Residue replacements in a minibinder against Apibacter TsaE

The target is TsaE, a tRNA threonylcarbamoyladenosine biosynthesis protein from Apibacter. The site is a largely helical surface where acidic and hydrophobic side chains lie together, and a 94-residue minibinder faces it with four strands. Nothing here is measured: both structures and outcomes are computed predictions.

Target sequence: MDFVINTFFDLDYVAKKIISNSKYKIFILNGNLGSGKTTLVKYLCKTLDCTDTVTSPTFSLVNEYLSPSGRIFHFDLYRIKCIEELINIGFYEYIDSGNYCFIEWPDICINELPEHHKILLNLINQNRHITFK

Starting binder: HPGVKARVDKVQANIYYIPEKDEYIVSIMIAILTERGGEETKKRYRHFYVVPLDNPDKFTLYYQTPNIDPEARELVKKAVEKTVELAKEVLKAQ

Modelled complex:
């Protein structure tokens, strides 16, 4: 599925379509800085009825949010340098837990993930394009 | 276990070279599919080993998934042992 986003209203729609068409609870988000990865996670969490404030986990590495259906784990792996650091933060316990996981900057972990969806965010001519697989 | 069927669904191994430490990280994941009363679940069991570059037979456990379900224990043990032996052969061949 490919989406072109013109407003934040469009992100609410896109997040609903992503969740309703998903088979897996693991989602990787690729896109450059300023492409709107964390903003999309906010709308994905809203779609899952999460009322927590969604913020970038750049420094915390992982944020946990509560929803009626369980826990949501939100990762930013930009600063992770090696597999040992992933192990030390308990990453594999989170992704194997059966809870929703939204993973920004997923390159270091890509070969270790269970079945997952891929979200690509690009800015093209000042419009945000979102691809969901 | 009565009324429980378990089988290996997937075996995955990855080898990472860590030049700063002259070692490998060997990641092994065993997916077990369990059927219980017509209900099917999948669980993943991971073992991460550290292996010195100059001794590819020396696998030291760094991490494993805590708590292996009883119905999966023997399946996981056998699959990990087989995969470790294959990884040793790969590492010896470089």
């Amino acid at each position: 599925m490919d989406f072109v986003i013109n407003t934040f209203f469009d992100l609410d729609y896109v997040a609903k379509k992503i969740i309703s068409n998903s088979k897996y609870k693991i989602f990787i988000l690729n896109g450059n800085l300023g492409s709107g990865k964390t903003t999309l996670v906010k709308y994905l969490c809203k779609t899952l009825d999460c009322t927590d404030t969604v913020t970038s986990p750049t420094f915390s590495l992982v944020n946990e949010y509560l929803s009626p259906s369980g826990r949501i784990f939100h990762f930013d792996l930009y600063r992770i340098k090696c597999i040992e650091e992933l192990i030390n933060i308990g990453f594999y316990e989170y992704i194997d837990s059966g809870n929703y996981c939204f993973i920004e900057w997923p390159d270091i972990c890509i070969n270790e993930l269970p079945e997952h969806h891929k979200i690509l965010l690009n800015l093209i001519n000042q419009n945000r394009h979102i691809t969901f697989k | 276990h009565p009324g429980v069927k378990a089988r290996v669904d997937k075996v995955q191994a990855n080898i990472y070279y860590i030049p700063e430490k002259d070692e490998y990280i060997v990641s092994i994941m065993i997916a077990i599919l369990t059927e219980r009363g017509g209900e099917e679940t999948k669980k993943r069991y991971r073992h991460f080993y550290v292996v010195p570059l100059d001794n590819p037979d020396k696998f030291t456990l760094y991490y494993q998934t805590p708590n292996i379900d009883p119905e999966a224990r023997e399946l996981v043990k056998k699959a990990v042992e087989k995969t470790v032996e294959l990884a040793k052969e790969v590492l010896k061949a470089q």

Every replacement is made in the binder and judged against the current lead, initially the starting design. Binder residues discussed are numbered below 70, and target residues above 80.

Trial 1 makes p.Arg46Lys in strand 3, where arginine packs against target Tyr92, forms salt bridges with Asp96 and Glu112, and hydrogen-bonds to the Glu112 backbone. The variant's predicted engagement with the target likely fades. Lysine keeps the Tyr92 contact and Glu112 salt bridge but loses the other two interactions, suggesting that charge alone cannot replace arginine's longer, branched group.

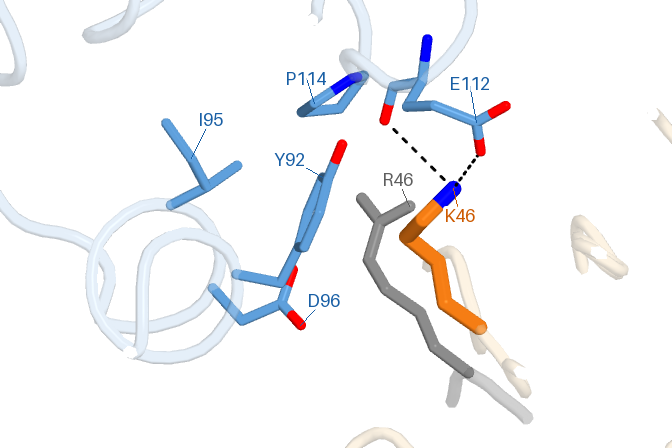
p.Arg46Lys near target Tyr92, Asp96 and Glu112, with the old side chain gray, the new one orange and target residues blue. Throughout, dashed lines are the polar contacts of just the one model drawn; the text counts only contacts that most of the models share.

Trial 2, p.Arg46Tyr/p.Tyr62Lys, changes that arginine and a strand 4 tyrosine that touches target Glu84 and Ile87 and hydrogen-bonds to Asn88. Computed affinity probably sinks below that of the current lead. No reliable binding arrangement emerges, so the loss of either residue's contacts is only a possible cause.

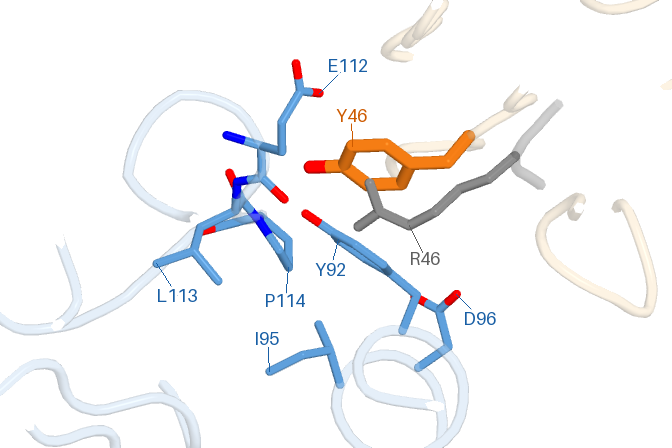
p.Arg46Tyr near target Tyr92, Asp96 and Glu112.

Trial 3 makes p.Ile18Asn in strand 1, where isoleucine has no consistent target contact. Should the binder carry it, affinity is expected to rise. Asparagine hydrogen-bonds to target Glu84, so a small polar group apparently suits this acidic edge better than a hydrocarbon. The variant becomes the current lead.

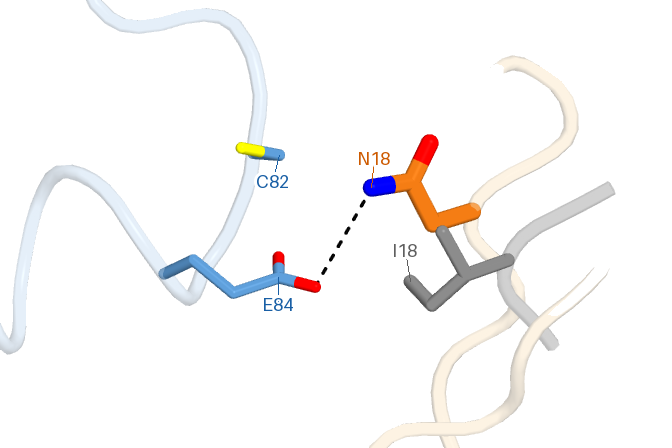
p.Ile18Asn beside target Cys82 and Glu84.

Trial 4 makes p.Glu23Lys/p.Tyr63Lys. Glu23, in strand 2, sits near the likewise negative target Glu84, while Tyr63, in strand 4, touches Ile87 and hydrogen-bonds to Glu93. Following these replacements, the binder is predicted to bind more strongly, and both are kept. Lys23 forms a salt bridge with Glu84, and Lys63 with Glu93 while still touching Ile87, although binder Phe48 loses contact with Ile83. Better charge pairing is the likely reason, with neither replacement's share isolated.

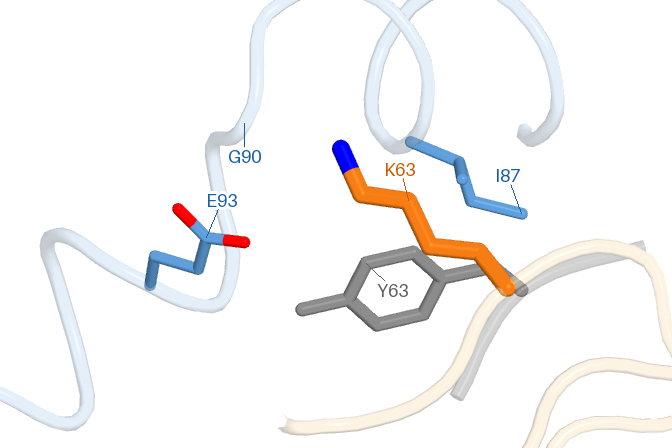
p.Tyr63Lys beside target Ile87, Gly90 and Glu93.

Trial 5 makes p.Tyr16His/p.Lys63Arg. Tyr16, in strand 1, rests against target Ile83 and Glu112 and hydrogen-bonds to the latter; Lys63 pairs with Glu93. So altered, the modelled binder binds far less readily. Arg63 keeps the salt bridge and adds contacts with Gly90 and the Asn88 backbone, but His16 retains only Ile83. Despite some new packing elsewhere, binder Asn14, Lys23 and Arg44 also lose interactions, and the losses apparently outweigh the gains.

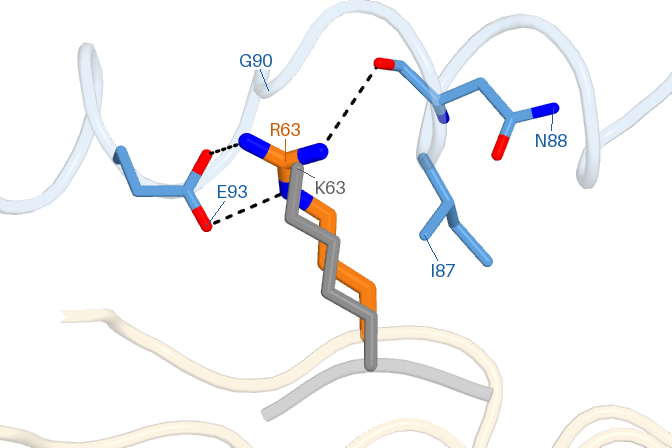
p.Lys63Arg among target Ile87, Asn88, Gly90 and Glu93.

Trial 6, p.Arg46Val/p.Lys63Ile, replaces the salt-bridge partners of target Asp96, Glu112 and Glu93. With this pair, predicted association seems to deteriorate sharply. The binder cannot be placed with confidence, plausibly because neither aliphatic side chain can pair with those acids.

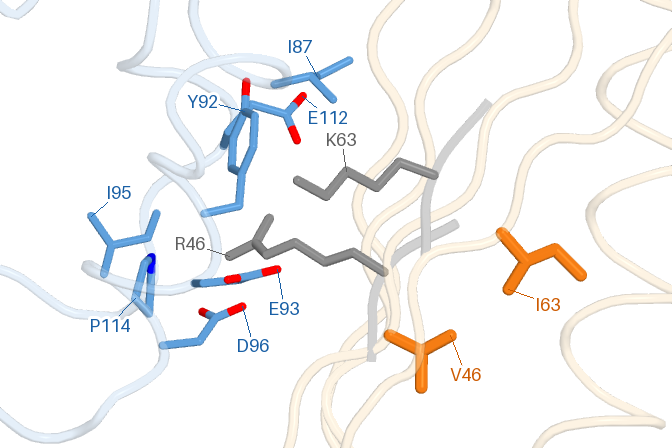
p.Arg46Val/p.Lys63Ile overlaid on the earlier design's pose, near target Glu93, Asp96 and Glu112.

Trial 7, p.Arg46Tyr/p.Phe48Lys, alters the arginine again along with its strand 3 neighbour, which lies against target Ile87 and Tyr92. The variant's computed engagement likely fades greatly. Its placement is uncertain, but removing the arginine's bonds while putting a charge against a hydrophobic patch could explain the decline.

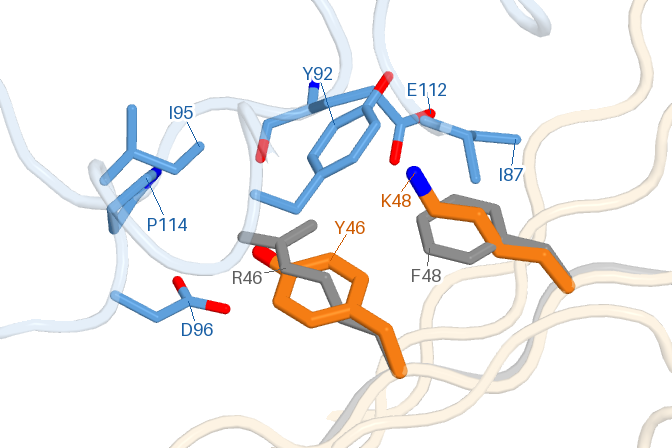
p.Arg46Tyr/p.Phe48Lys overlaid on the earlier design's pose, near target Ile87, Tyr92 and Asp96.

Trial 8, p.Ile25His/p.Phe48Trp, changes a strand 2 isoleucine touching target Glu84 and the phenylalanine against Ile87 and Tyr92. Predicted affinity probably sinks far below that of the current lead. Yet Trp48 keeps both partners, and His25 adds Ile83 packing and a hydrogen bond to Glu84. The contacts do not explain this result.

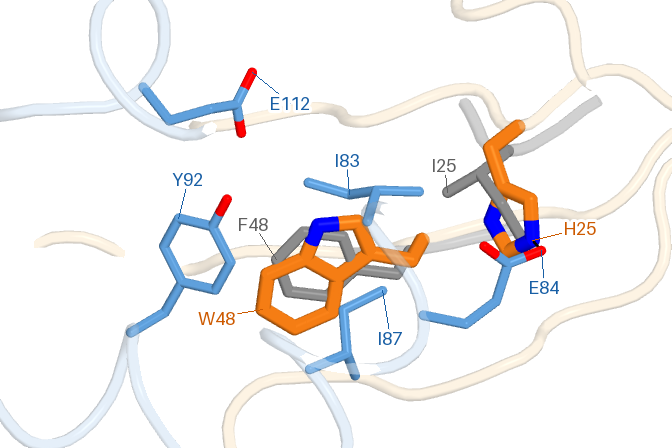
p.Ile25His/p.Phe48Trp facing target Ile83, Glu84, Ile87 and Tyr92.

Trial 9, p.Tyr16Met/p.Arg46Ile, replaces two residues that hydrogen-bond to target Glu112. Should the binder carry both replacements, its affinity is expected to fall steeply. No dependable complex is obtained, and losing the aromatic ring, the arginine's polar contacts or both may be responsible.

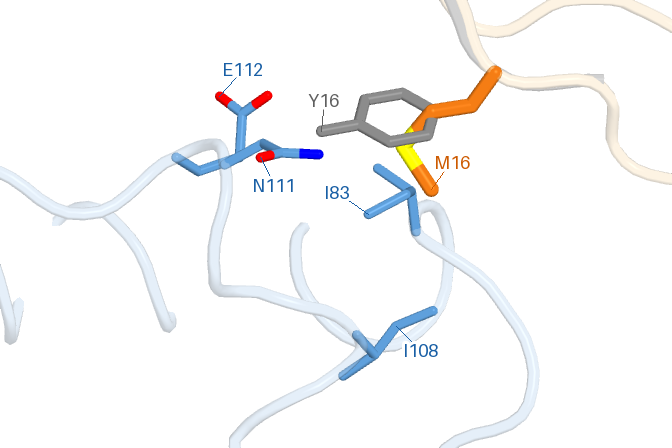
p.Tyr16Met overlaid on the earlier design's pose, near target Ile83 and Glu112.

Trial 10, p.Ile25Arg/p.Phe48Met, returns to the side chains covering target Glu84, Ile87 and Tyr92. Following the change, the binder is predicted to bind much more weakly. Its position on the target is unresolved; disrupted hydrophobic packing may cost more than a positive charge near Glu84 can repay.

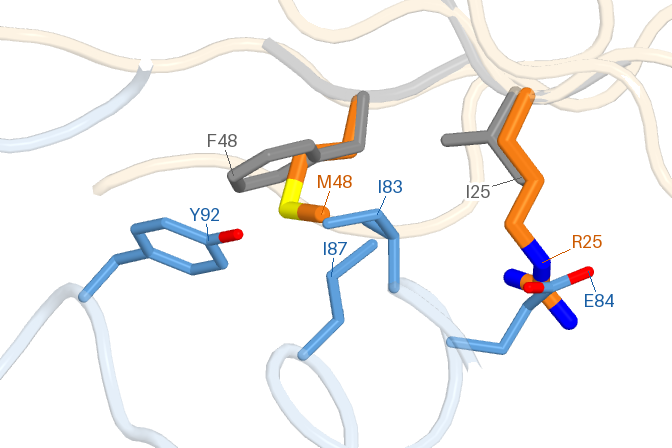
p.Ile25Arg/p.Phe48Met overlaid on the earlier design's pose, near target Ile83, Glu84, Ile87 and Tyr92.

Trial 11, p.Tyr16Lys/p.Arg44Tyr, changes the ring against target Ile83 and Glu112 and a strand 3 arginine lying against Asp96 and Pro114. The modelled binder now binds less readily. Lys16 keeps Ile83 and bonds to the Ile108 backbone but leaves Glu112, while Tyr44 retains only Pro114. This reduced packing, with binder Asn14 losing its bond to the Asn111 backbone, may account for the drop.

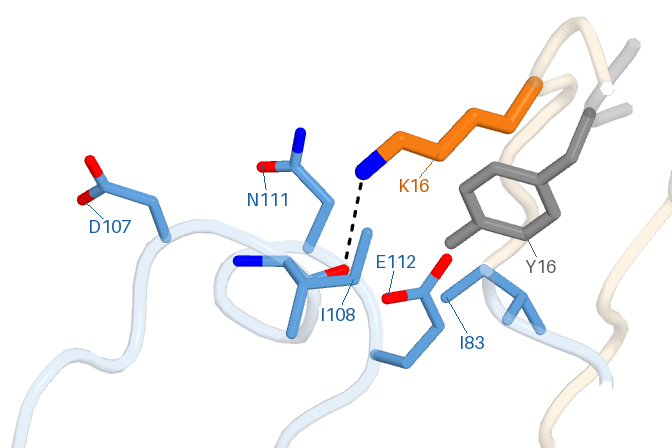
p.Tyr16Lys among target Ile83, Ile108, Asn111 and Glu112.

Trial 12, p.Arg44Tyr/p.Arg46Val, exchanges both arginines beside target Asp96. With these replacements, computed association seems to deteriorate severely. No trustworthy binding geometry results, possibly because this acidic stretch loses two positive partners at once.

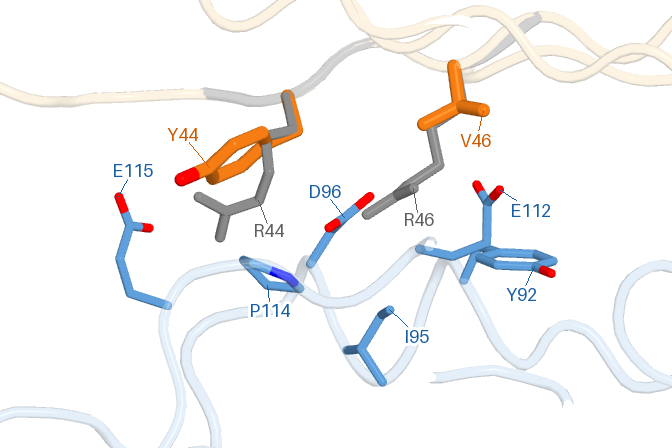
p.Arg44Tyr/p.Arg46Val overlaid on the earlier design's pose, near target Asp96, Glu112, Pro114 and Glu115.

Trial 13, p.Asn18Lys/p.Tyr62Leu, replaces the hydrogen-bond partners of target Glu84 and Asn88, respectively. The variant's predicted engagement likely fades. Lys18 finds no lasting partner despite its charge, and Leu62 touches Ile87 without bonding to Asn88. The missing hydrogen bonds are a plausible cause.

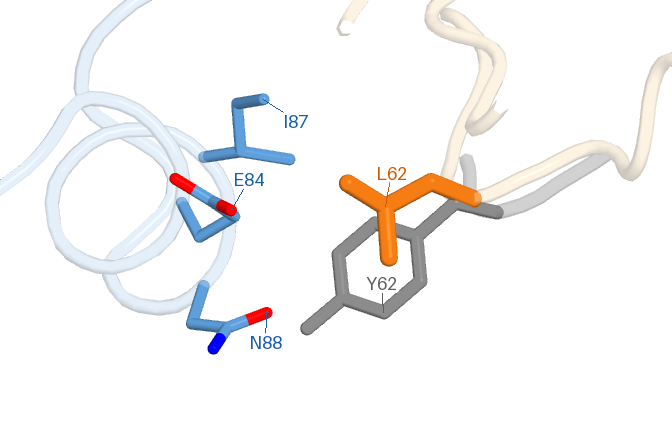
p.Tyr62Leu beside target Glu84, Ile87 and Asn88.

Trial 14 makes p.Asn14Arg/p.Tyr16Leu in strand 1, where Asn14 hydrogen-bonds to target Glu112 and the Asn111 backbone, and Tyr16 contacts Ile83 and Glu112. Modelled affinity probably sinks far below that of the current lead. Arg14 merely rests against Asn111 and Glu112, Leu16 reaches only Ile83, and binder Gln12 loses its bond to Asn111. The strand's hydrogen-bond network appears to come apart.

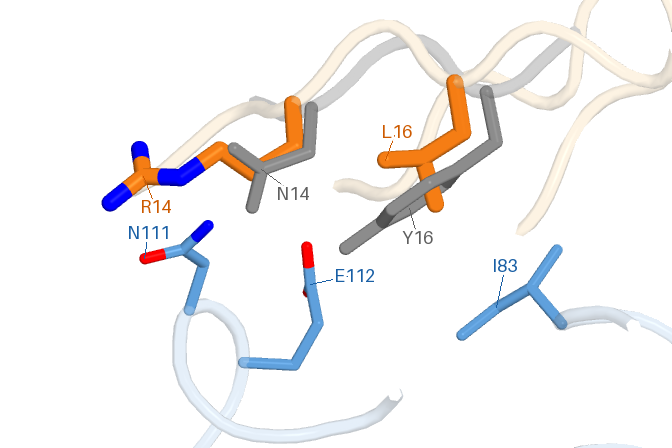
p.Asn14Arg/p.Tyr16Leu facing target Ile83, Asn111 and Glu112.

Trial 15, p.Tyr16Phe/p.Asn67Lys, removes the hydroxyl bonded to target Glu112 and changes a loop residue with no regular target contact. Should the binder carry this pair, affinity is expected to rise, and both replacements are retained. Phe16 still lies against Ile83 and Glu112, suggesting that the ring matters more than the hydroxyl, while Lys67 gains no stable partner. Binder Arg46 loses its Glu112 salt bridge, but Ile25 gains Ile83 and Thr65 touches and hydrogen-bonds to Glu93. These additions may explain the gain, which cannot be assigned to either replacement alone.

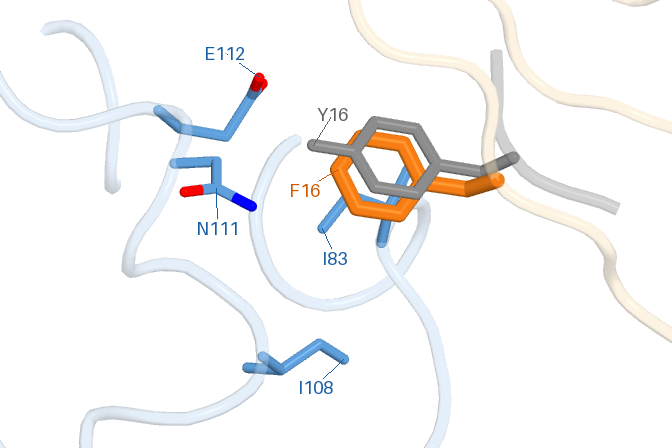
p.Tyr16Phe among target Ile83, Ile108, Asn111 and Glu112.

Trial 16, p.Ile25Leu/p.Phe48Leu, changes the residues against target Ile83 and Glu84, and Ile87 and Tyr92, respectively. Following these replacements, predicted binding is much weaker. Leu25 loses Ile83 and binder Tyr62 loses its Asn88 bond, though Leu48 keeps both partners. Shape, beyond hydrophobicity alone, seems to matter here.

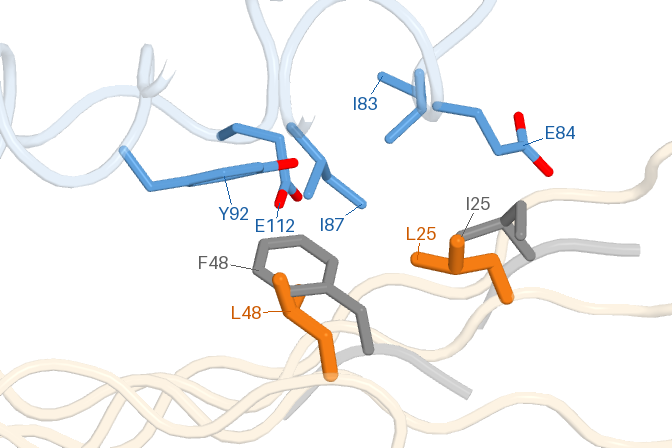
p.Ile25Leu/p.Phe48Leu facing target Ile83, Glu84, Ile87 and Tyr92.

The best design comes from trial 15 and carries p.Tyr16Phe/p.Ile18Asn/p.Glu23Lys/p.Tyr63Lys/p.Asn67Lys. It is predicted to bind far better than the starting design, with a confidently modelled interface.

Final binder: HPGVKARVDKVQANIFYNPEKDKYIVSIMIAILTERGGEETKKRYRHFYVVPLDNPDKFTLYKQTPKIDPEARELVKKAVEKTVELAKEVLKAQ

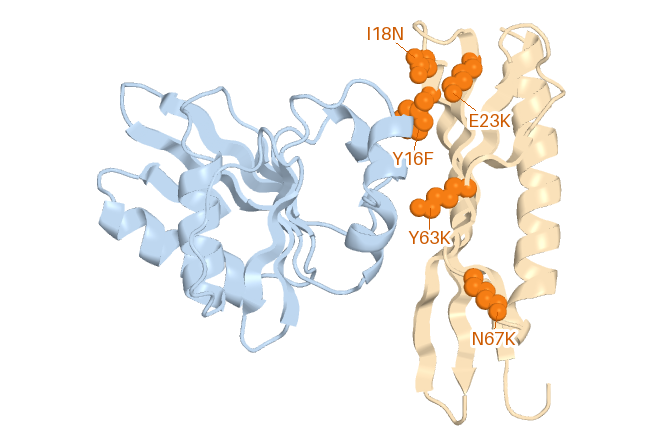
The final complex, with the target pale blue, the binder pale orange and side chains that differ from the start as orange spheres.

The predictions favor a closely fitted hydrophobic centre, with binder Phe16, Ile25 and Phe48 covering target Ile83, Ile87 and Tyr92. Around it they favor positive side chains facing acids: Arg46 at Asp96, Lys23 at Glu84, Lys63 at Glu93, and Lys42 and Arg44 at Glu115. Neutral hydrogen-bonding residues complete the interface, with Gln12, Asn14 and Ser27 around Asn111 and Glu112, Asn18 at Glu84, Tyr62 at Asn88 and Thr65 at Glu93.

The predictions disfavor replacing binder Arg46, even with lysine. On the less direct evidence of paired replacements, they also disfavor an acid at position 23, losing the six-membered aromatic ring at 16, reshaping 25 and 48, and trading the neutral hydrogen-bond partners at 14, 18 or 62 for positive charges simply because the target site is acidic.